The binder covered a mostly helical surface of a Spiroplasma FeS assembly protein: a helix near the N-terminus, the loop after it, and a neighbouring patch formed by later parts of the chain. All structures and binding outcomes here were computed, and none was measured.

Target sequence: MFDKNDKIQLRQIIMEHYTQPDFKGLIDNNQSIIKFQDSPTCSDEINVQLLIENNIIKEARFDGNACAISTASTDILCYKLKNLEVKEAQNQLLNYYNMISGNDYDESILEELIAFWEINKQGNRINCALLGADGFKSILNKEV

Starting minibinder, 64 residues: DLEELLKREDFKLAEAGIFYDPMENNDLYFYIYKSGNYTLVIMYKFDKELGRFVLVDIFVFPKK

Predicted complex (target, then binder):
């Protein structure tokens, strides 16, 4: 439903998730896994959190202080990863990495993540778009 | 109707910042205002031909 050429729509996606995130705030559960993320190129610092039960992501959360790109991409990722099996979550992340890197990707499964499809044209912004993704990938790779 | 909303709501500046807009290949400057019922985002870019900032977008989000 999202048109990657509708620049107003893409900016609206980013600003809505930045100003009114749905998944900001960590849950208090000692069975969850939290991964700290910081950026060497800016002052962004977040924690990402997954609760995984029976190979299903039951909760995906984040918290911290980050720019609009980092915050919005992480909030959208939380929405997309919640209720997925770990393997499908890894597939969704790989697809997002392909888009960010300028490689072939499946546009049909990105949904709101399409807002970042041109970020690779600005190399200094790639780290912001991947801050949350790197944290979730780190958690999921340890959940073999 | 933005003018009516601005008269009715008590918007206060909450944040000002910059982010890169992939579609514009340029930094955008944003101002976030909040009232009890809404979030208002106003976005500008610097227009090199005009030598000044120009309005790009205004977004109004009802509070969740």
């Amino acid at each position: 439903m999202f048109d990657k050429n509708d620049k107003i729509q893409l900016r609206q996606i980013i600003m809505e998730h930045y100003t009114q995130p749905d998944f900001k705030g960590l849950i208090d559960n000692n069975q969850s896994i939290i991964k700290f993320q910081d950026s060497p190129t800016c002052s962004d610092e977040i924690n990402v959190q997954l609760l995984i039960e029976n190979n299903i992501i039951k909760e995906a959360r984040f918290d911290g202080n980050a720019c609009a790109i980092s915050t919005a991409s992480t909030d959208i990722l939380c929405y997309k990863l919640k209720n997925l099996e770990v393997k499908e979550a890894q597939n969704q992340l790989l697809n997002y990495y392909n888009m960010i890197s300028g490689n072939d990707y499946d546009e049909s499964i990105l949904e709101e993540l399409i807002a970042f499809w041109e970020i690779n044209k600005q190399g200094n912004r790639i780290n912001c778009a991947l801050l949350g993704a790197d944290g979730f990938k780190s958690i999921l790779n340890k959940e073999v | 109707d933005l003018e009516e909303l601005l008269k009715r709501e008590d918007f206060k500046l909450a944040e000002a910042g910059i982010f890169y807009d992939p579609m514009e290949n340029n930094d955008l400057y944003f101002y976030i205002y909040k009232s009890g019922n809404y979030t208002l985002v106003i976005m500008y870019k610097f227009d090199k031909e005009l030598g000044r900032f120009v309005l790009v977008d205004i977004f109004v989000f009802p509070k969740k």

The binder laid a four-stranded sheet over target Ile14, Met15 and Tyr18, while its acidic side chains paired with target Lys7 and Arg11. Each mutant was made from the best binder so far, called the template.

The first mutant changed Tyr20 to Gln and Lys34 to Phe. The tyrosine, on strand 1, had touched target Ile119, Gln122 and Arg125, while the lysine had grazed target Thr19. Against the target, the pair made for an essentially unchanged binder in the prediction, and the template stayed. Gln20 hydrogen-bonded to target Arg125, perhaps offsetting the lost ring, and Phe34 found no steady partner.

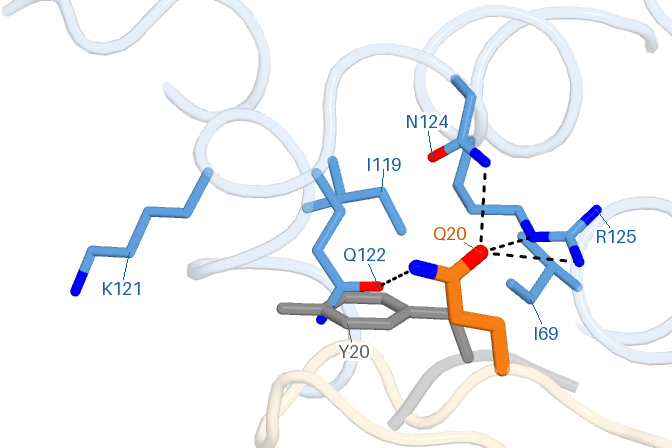
Tyr20 to Gln near target Gln122 and Arg125, with the old side chain gray, the new one orange and target residues blue. These views use one predicted model apiece and draw its polar contacts as dashes; the description keeps to bonds found in a majority of the models.

Next came Met23 to Arg in the loop after strand 1, and Thr39 to His on strand 3. The methionine had rested against target Lys7, Leu10 and Trp117, and the threonine against target Thr19. The modelled complex bound more tightly, and this mutant became the template. Arg23 hydrogen-bonded to the backbone of target Ala115, and His39 reached target Gln20. Either mutation could have supplied the gain.

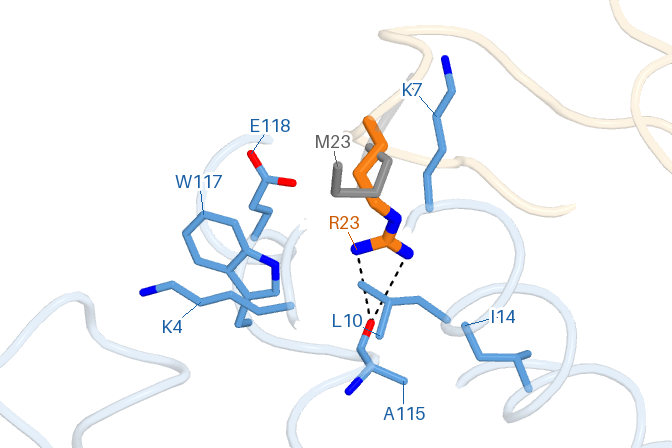
Met23 to Arg near target Lys7, Leu10 and Ala115.

Tyr20 to Phe, beside target Gln122 and Arg125, was paired with Arg23 to Met, which removed that backbone bond. Predicted affinity went down. Phe20 kept both neighbours, whereas Met23 lay against target Lys7 and Glu118, so position 23 seemed the likelier cause.

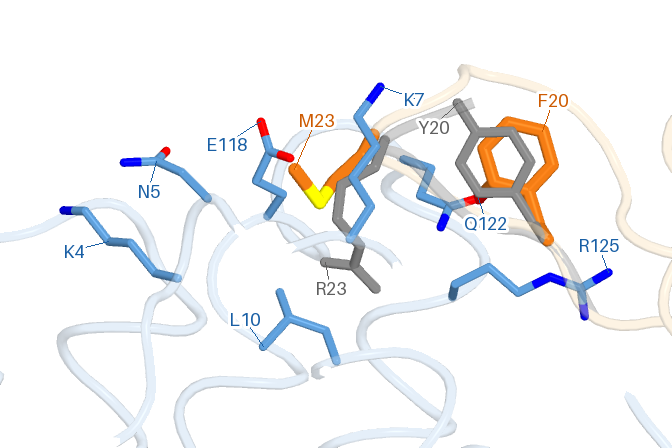
Arg23 to Met and Tyr20 to Phe near target Lys7, Glu118, Gln122 and Arg125.

Arg23 to Met was then combined with Lys63 to Ala, at a residue that had only brushed target Gln20. The mutant's computed binding underperformed the template. Ala63 remained peripheral, and methionine could not donate arginine's hydrogen bond to target Ala115, a plausible cost.

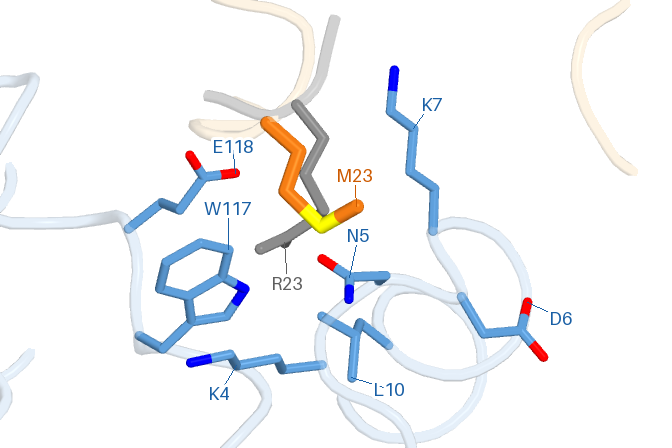
Arg23 to Met near target Lys7, Leu10 and Glu118.

Glu24 to Lys came with Val56 to Tyr. The loop glutamate had formed salt bridges with target Lys7 and Arg11, and the valine had skimmed the latter. The predicted grip was looser than before. Tyr56 met target Arg11, but Lys24 had no stable contact and binder Asp21 lost its salt bridge, suggesting repulsion from this basic patch.

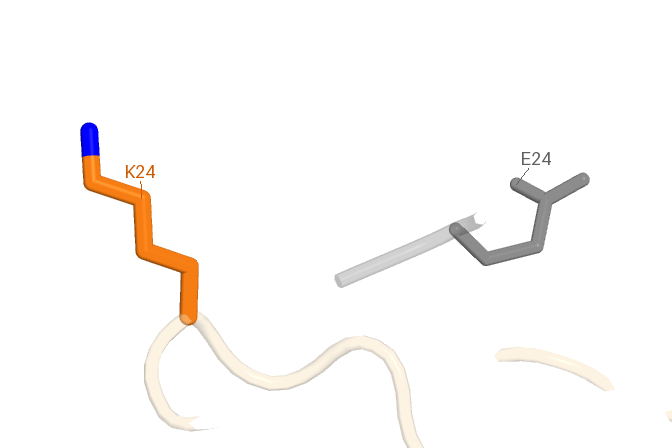
Glu24 to Lys, with the old binder laid onto the new pose and no target residue close enough to draw.

Asp21 to Ile and Glu24 to Trp replaced two acidic partners of target Arg11. This made for a far worse binder in the model. Ile21 had no lasting contact, Trp24 touched only target Lys7, and binder Arg23 lost its hold. Hydrophobic bulk apparently could not replace charge pairing here.

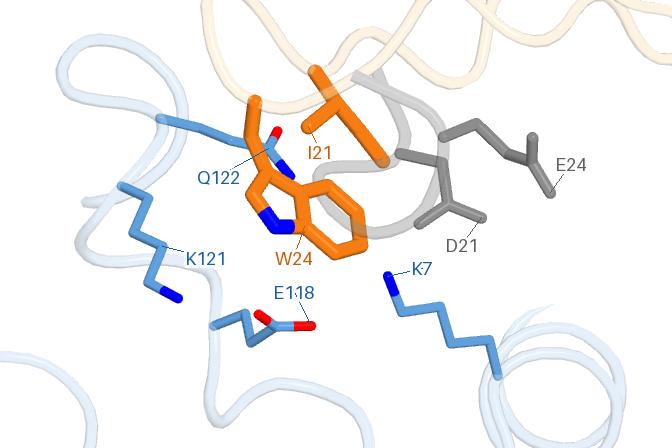
Glu24 to Trp and Asp21 to Ile near target Lys7 and Gln122, with the old binder laid onto the new pose.

On strand 2, Leu28 to Gly accompanied Phe30 to Asp. The leucine had touched target Arg11, and the ring had covered target Met15, Tyr18 and Ala68. The complex was predicted to bind far less tightly than the template. Asp30 paired with target Arg11 and the pose shifted. One salt bridge was probably poor compensation for the lost nonpolar packing.

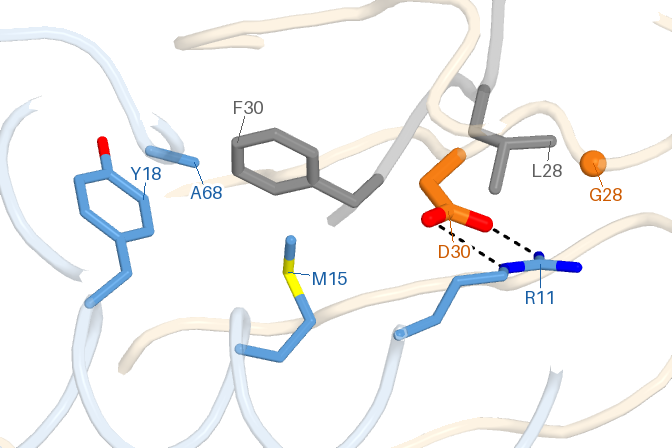
Phe30 to Asp and Leu28 to Gly near target Arg11, Met15, Tyr18 and Ala68.

Arg23 to Met returned with Lys63 to Ser, replacing the partner of target Ala115 and a marginal neighbour of target Gln20. Predicted affinity fell. Ser63 stayed marginal, Met23 lacked the backbone bond, and binder Glu24 lost its bridge to target Arg11, again implicating the loop.

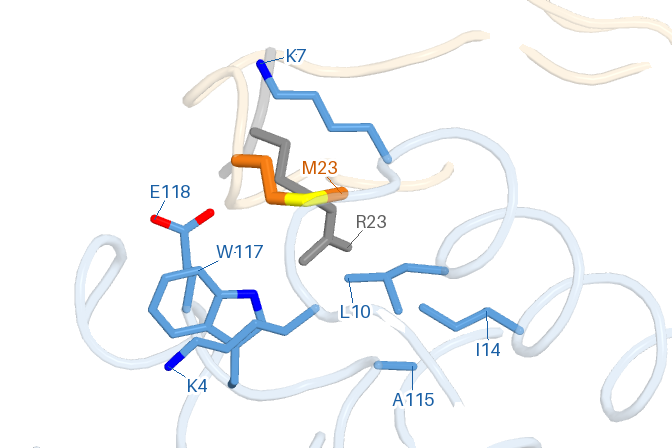
Arg23 to Met near target Lys7, Ala115 and Glu118.

Pro22 to Phe was tried with Lys63 to Ala. The loop proline had touched target Glu118 and Lys121, and the lysine had scarcely reached target Gln20. Modelled binding outperformed the template, and both mutations were carried forward. Phe22 nestled among target Ile69, Phe116, Glu118, Ile119 and Gln122, and binder Arg23 added a hydrogen bond to the backbone of target Trp117. Ala63 gained nothing, so filling this partly hydrophobic pocket was the likely explanation, although Phe22 was not tested alone.

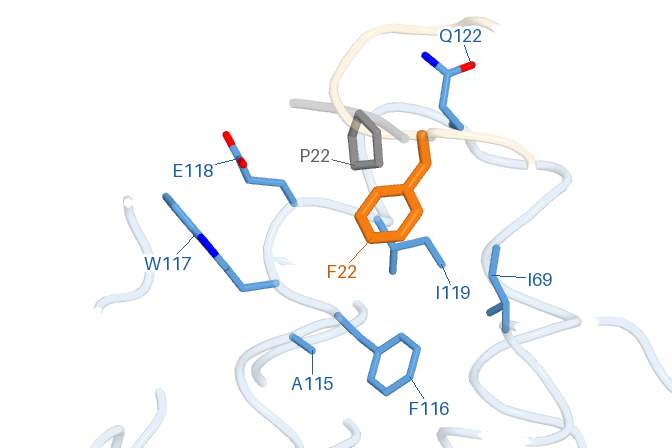
Pro22 to Phe near target Ile69, Phe116 and Ile119.

Arg23 to Met was next joined by Pro62 to Lys. By now the arginine had two backbone bonds and a salt bridge to target Glu118, while the proline's backbone bonded to target Gln20. The computed grip was looser than before. Met23 turned toward target Lys7, Leu10 and Arg11, and Lys62 lost the bond to target Gln20. Either change could have mattered.

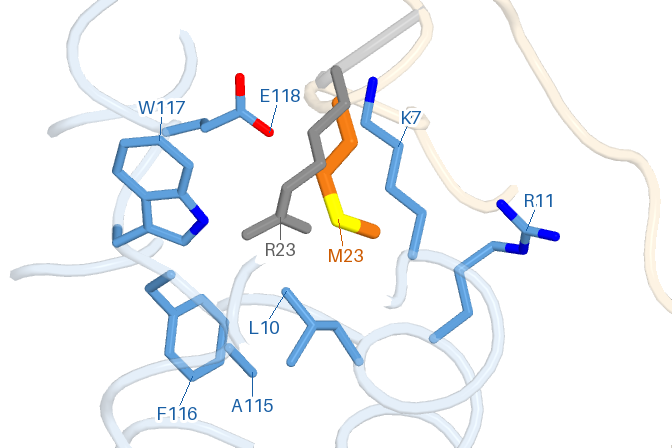
Arg23 to Met near target Lys7, Leu10 and Arg11.

Arg23 to Met and His39 to Thr restored two starting residues, replacing partners of target Glu118 and Gln20 respectively. This made for a binder predicted to be about unchanged, and the template was kept. Met23 again lay along the target's N-terminal helix, while Thr39 touched target Thr19 and hydrogen-bonded to target Gln20. With Phe22 and Thr39 in the binder, arginine thus appeared dispensable.

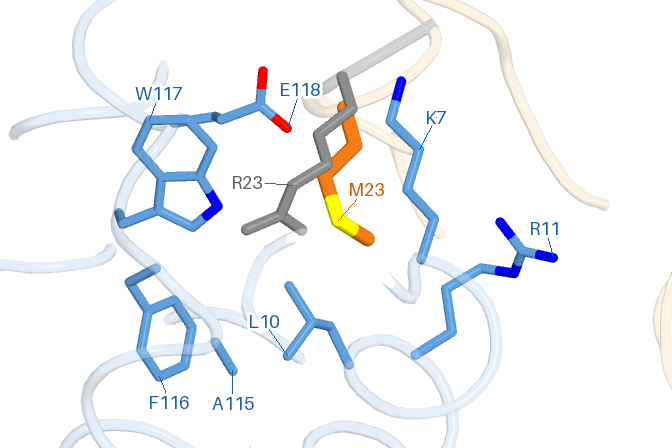
Arg23 to Met near target Lys7, Arg11 and Glu118.

In the sheet, Met43 to Tyr came with Phe61 to Val. Both old residues had touched target Met15, and the ring had also spanned target Gln12, Glu16 and Thr19. The modelled complex bound far less tightly. Tyr43 kept its contact, but Val61 reached only target Gln20, and binder Glu15 lost target Tyr18. Valine was probably too short to cover the helix.

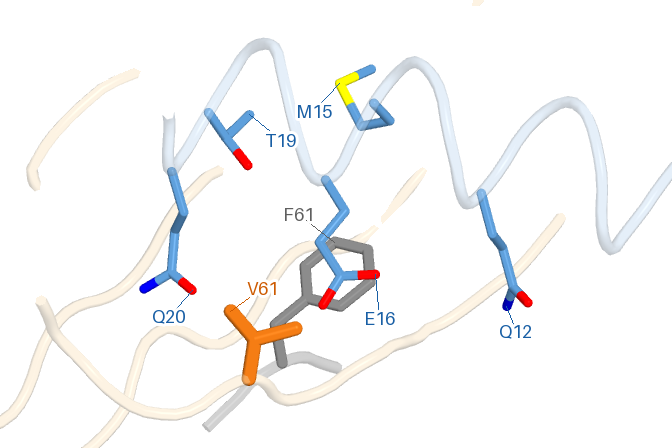
Phe61 to Val near target Gln12, Met15, Glu16, Thr19 and Gln20.

Phe22 to Trp and Phe61 to Val altered the rings in the pocket and over the helix. Predicted affinity dropped. Trp22 kept the pocket contacts and added target Ile14 and a bond to the backbone of target Trp117, whereas Val61 touched only target Glu16. Lost helix coverage seemed the likelier cause.

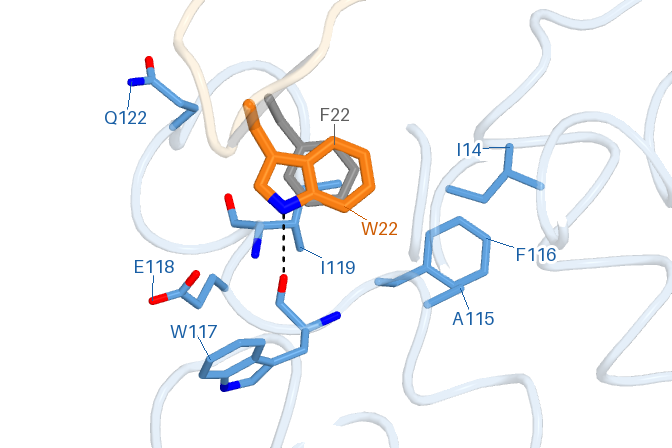
Phe22 to Trp near target Ile14, Phe116 and Trp117.

Leu28 to Val and Phe30 to Arg replaced a faint contact with target Arg11 and the ring over target Met15 and Tyr18. Computed binding fell far short of the template. The model could not place the binder reliably, leaving no contacts to interpret, though a charge at position 30 may again have suited the nonpolar surface poorly.

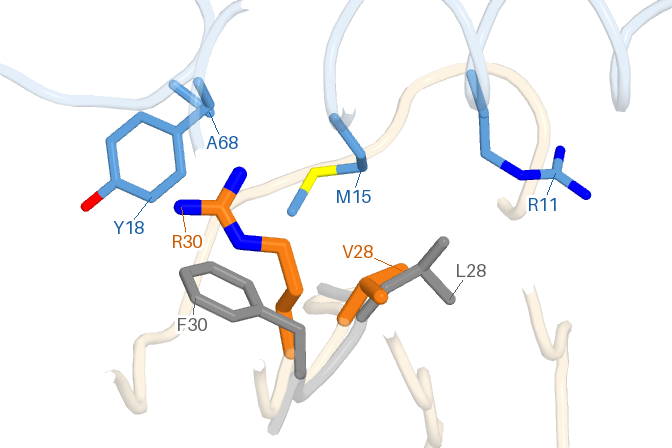
Phe30 to Arg and Leu28 to Val near target Arg11, Met15 and Tyr18, with the mutant laid onto the template's pose.

Phe22 to Tyr, in the pocket by target Phe116, was paired with Val56 to Glu, at the fringe of target Arg11. The predicted grip was far looser than before. Tyr22 bonded to the backbone of target Ala115 but lost target Phe116, and binder Arg23 lost its bond to target Trp117. Glu56 stayed peripheral. These modest changes did not fully explain so large a drop.

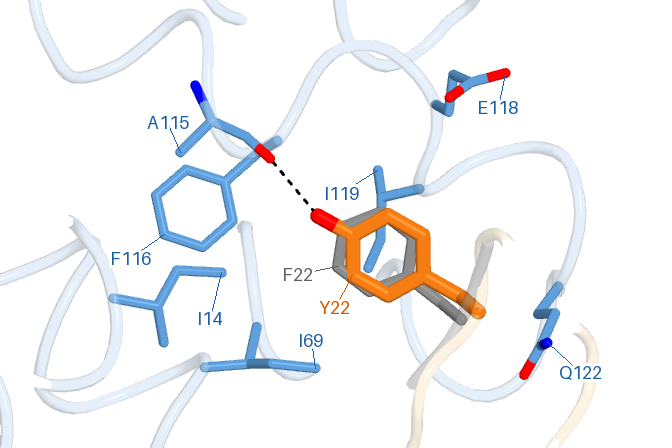
Phe22 to Tyr near target Ile69, Ala115 and Phe116.

Arg23 to Trp and Phe30 to Leu replaced the hydrogen-bond donor to target Ala115 and Trp117 and the ring on target Met15 and Tyr18. They made for a far worse predicted binder. Trp23 packed without polar bonds, and Leu30 no longer reached target Tyr18, suggesting that hydrophobicity alone was not enough.

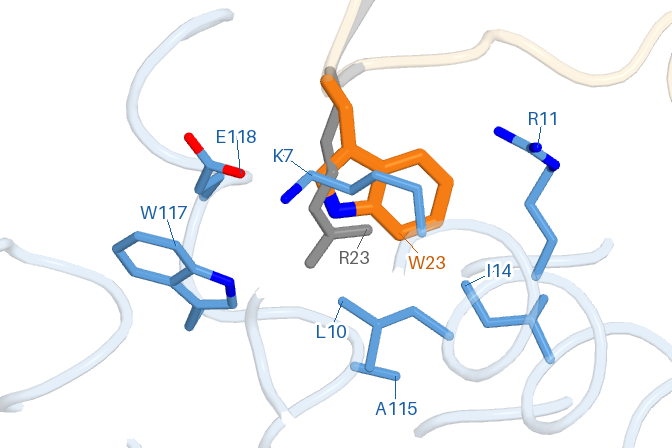
Arg23 to Trp near target Lys7, Leu10, Arg11 and Glu118.

Phe19 to Leu came with Met43 to Asp. The ring had touched target Arg11 and Ile14, and the methionine target Met15. The complex was expected to bind far less tightly. Leu19 kept both neighbours, but Asp43 hardly engaged and binder Asp21 lost its salt bridge. A carboxylate beside target Met15 was probably costly to desolvate.

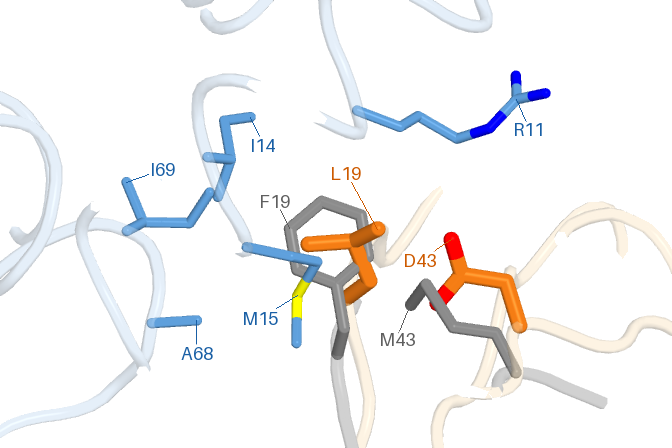
Phe19 to Leu and Met43 to Asp near target Arg11, Ile14 and Met15.

Arg23 to Lys and His39 to Thr changed the partners of target Glu118 and Gln20. Predicted affinity went down sharply. Lys23 kept the salt bridge but lost target Leu10 and both backbone bonds. The earlier Met23 and Thr39 mutant differed only at position 23 and had matched the template, so lysine was the liability, perhaps because it offered charge without packing.

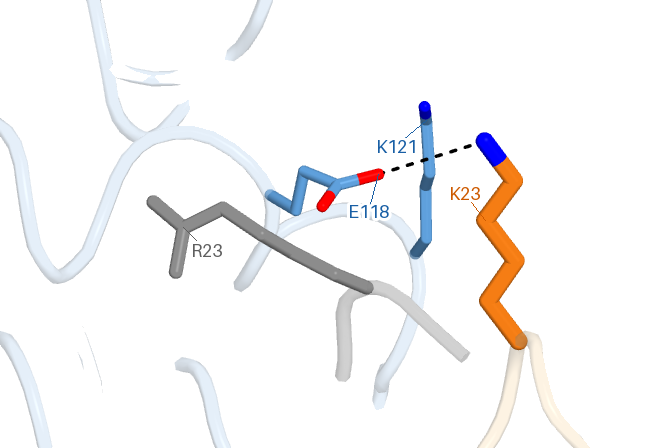
Arg23 to Lys near target Glu118 and Lys121, with the old binder laid onto the new pose.

Phe19 to Ile and Phe22 to Met removed the rings beside target Arg11 and Ile14 and in the pocket. Modelled binding greatly underperformed the template. Ile19 touched target Ile14 and Ile69, while Met22 met only target Glu118, Lys121 and Gln122. Leaving the pocket's hydrophobic wall probably contributed.

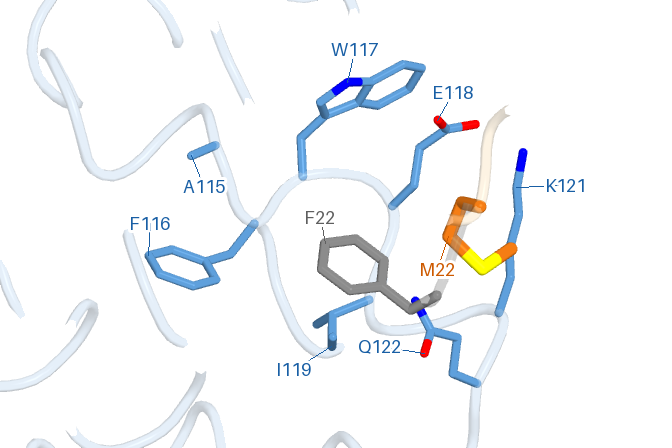
Phe22 to Met near target Phe116, Glu118, Lys121 and Gln122.

The best design carried Pro22 to Phe, Met23 to Arg, Thr39 to His and Lys63 to Ala. It was predicted to bind far better than the start, with a confidently modelled interface.

Final sequence: DLEELLKREDFKLAEAGIFYDFRENNDLYFYIYKSGNYHLVIMYKFDKELGRFVLVDIFVFPAK

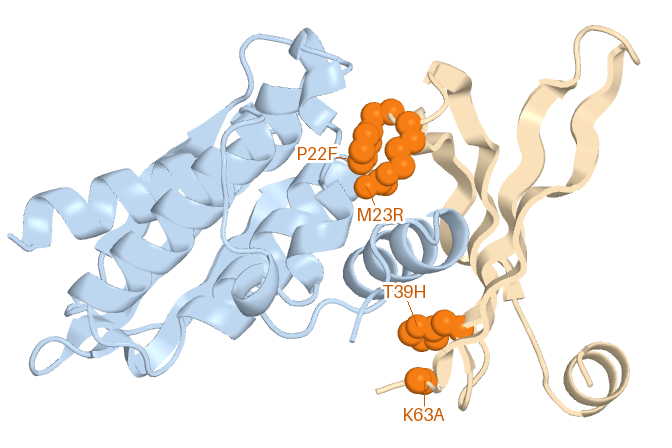
The whole final complex, with the target pale blue, the binder pale orange and side chains that differ from the start as orange spheres.

Overall, the predictions favored a nonpolar sheet over target Met15 and Tyr18, built from binder Phe30, Ile32, Val41, Met43, Phe59 and Phe61, with Phe19 beside target Ile14. In and near the binder's loop, they favored phenylalanine at 22 for the pocket and acids at 21 and 24 facing target Arg11 and Lys7. Binder position 23 suited arginine, which both packed and hydrogen-bonded, although methionine with Thr39 did about as well once Phe22 was present. Binder His39 and the Pro62 backbone held target Gln20 at the edge.

Because mutations came in pairs, most individual blame remained an inference. The predictions disfavored binders that put charge at 30 or 43, gave up the rings at 19, 30 or 61, removed the acids at 21 and 24, or carried tyrosine or methionine at 22, or lysine or tryptophan at 23.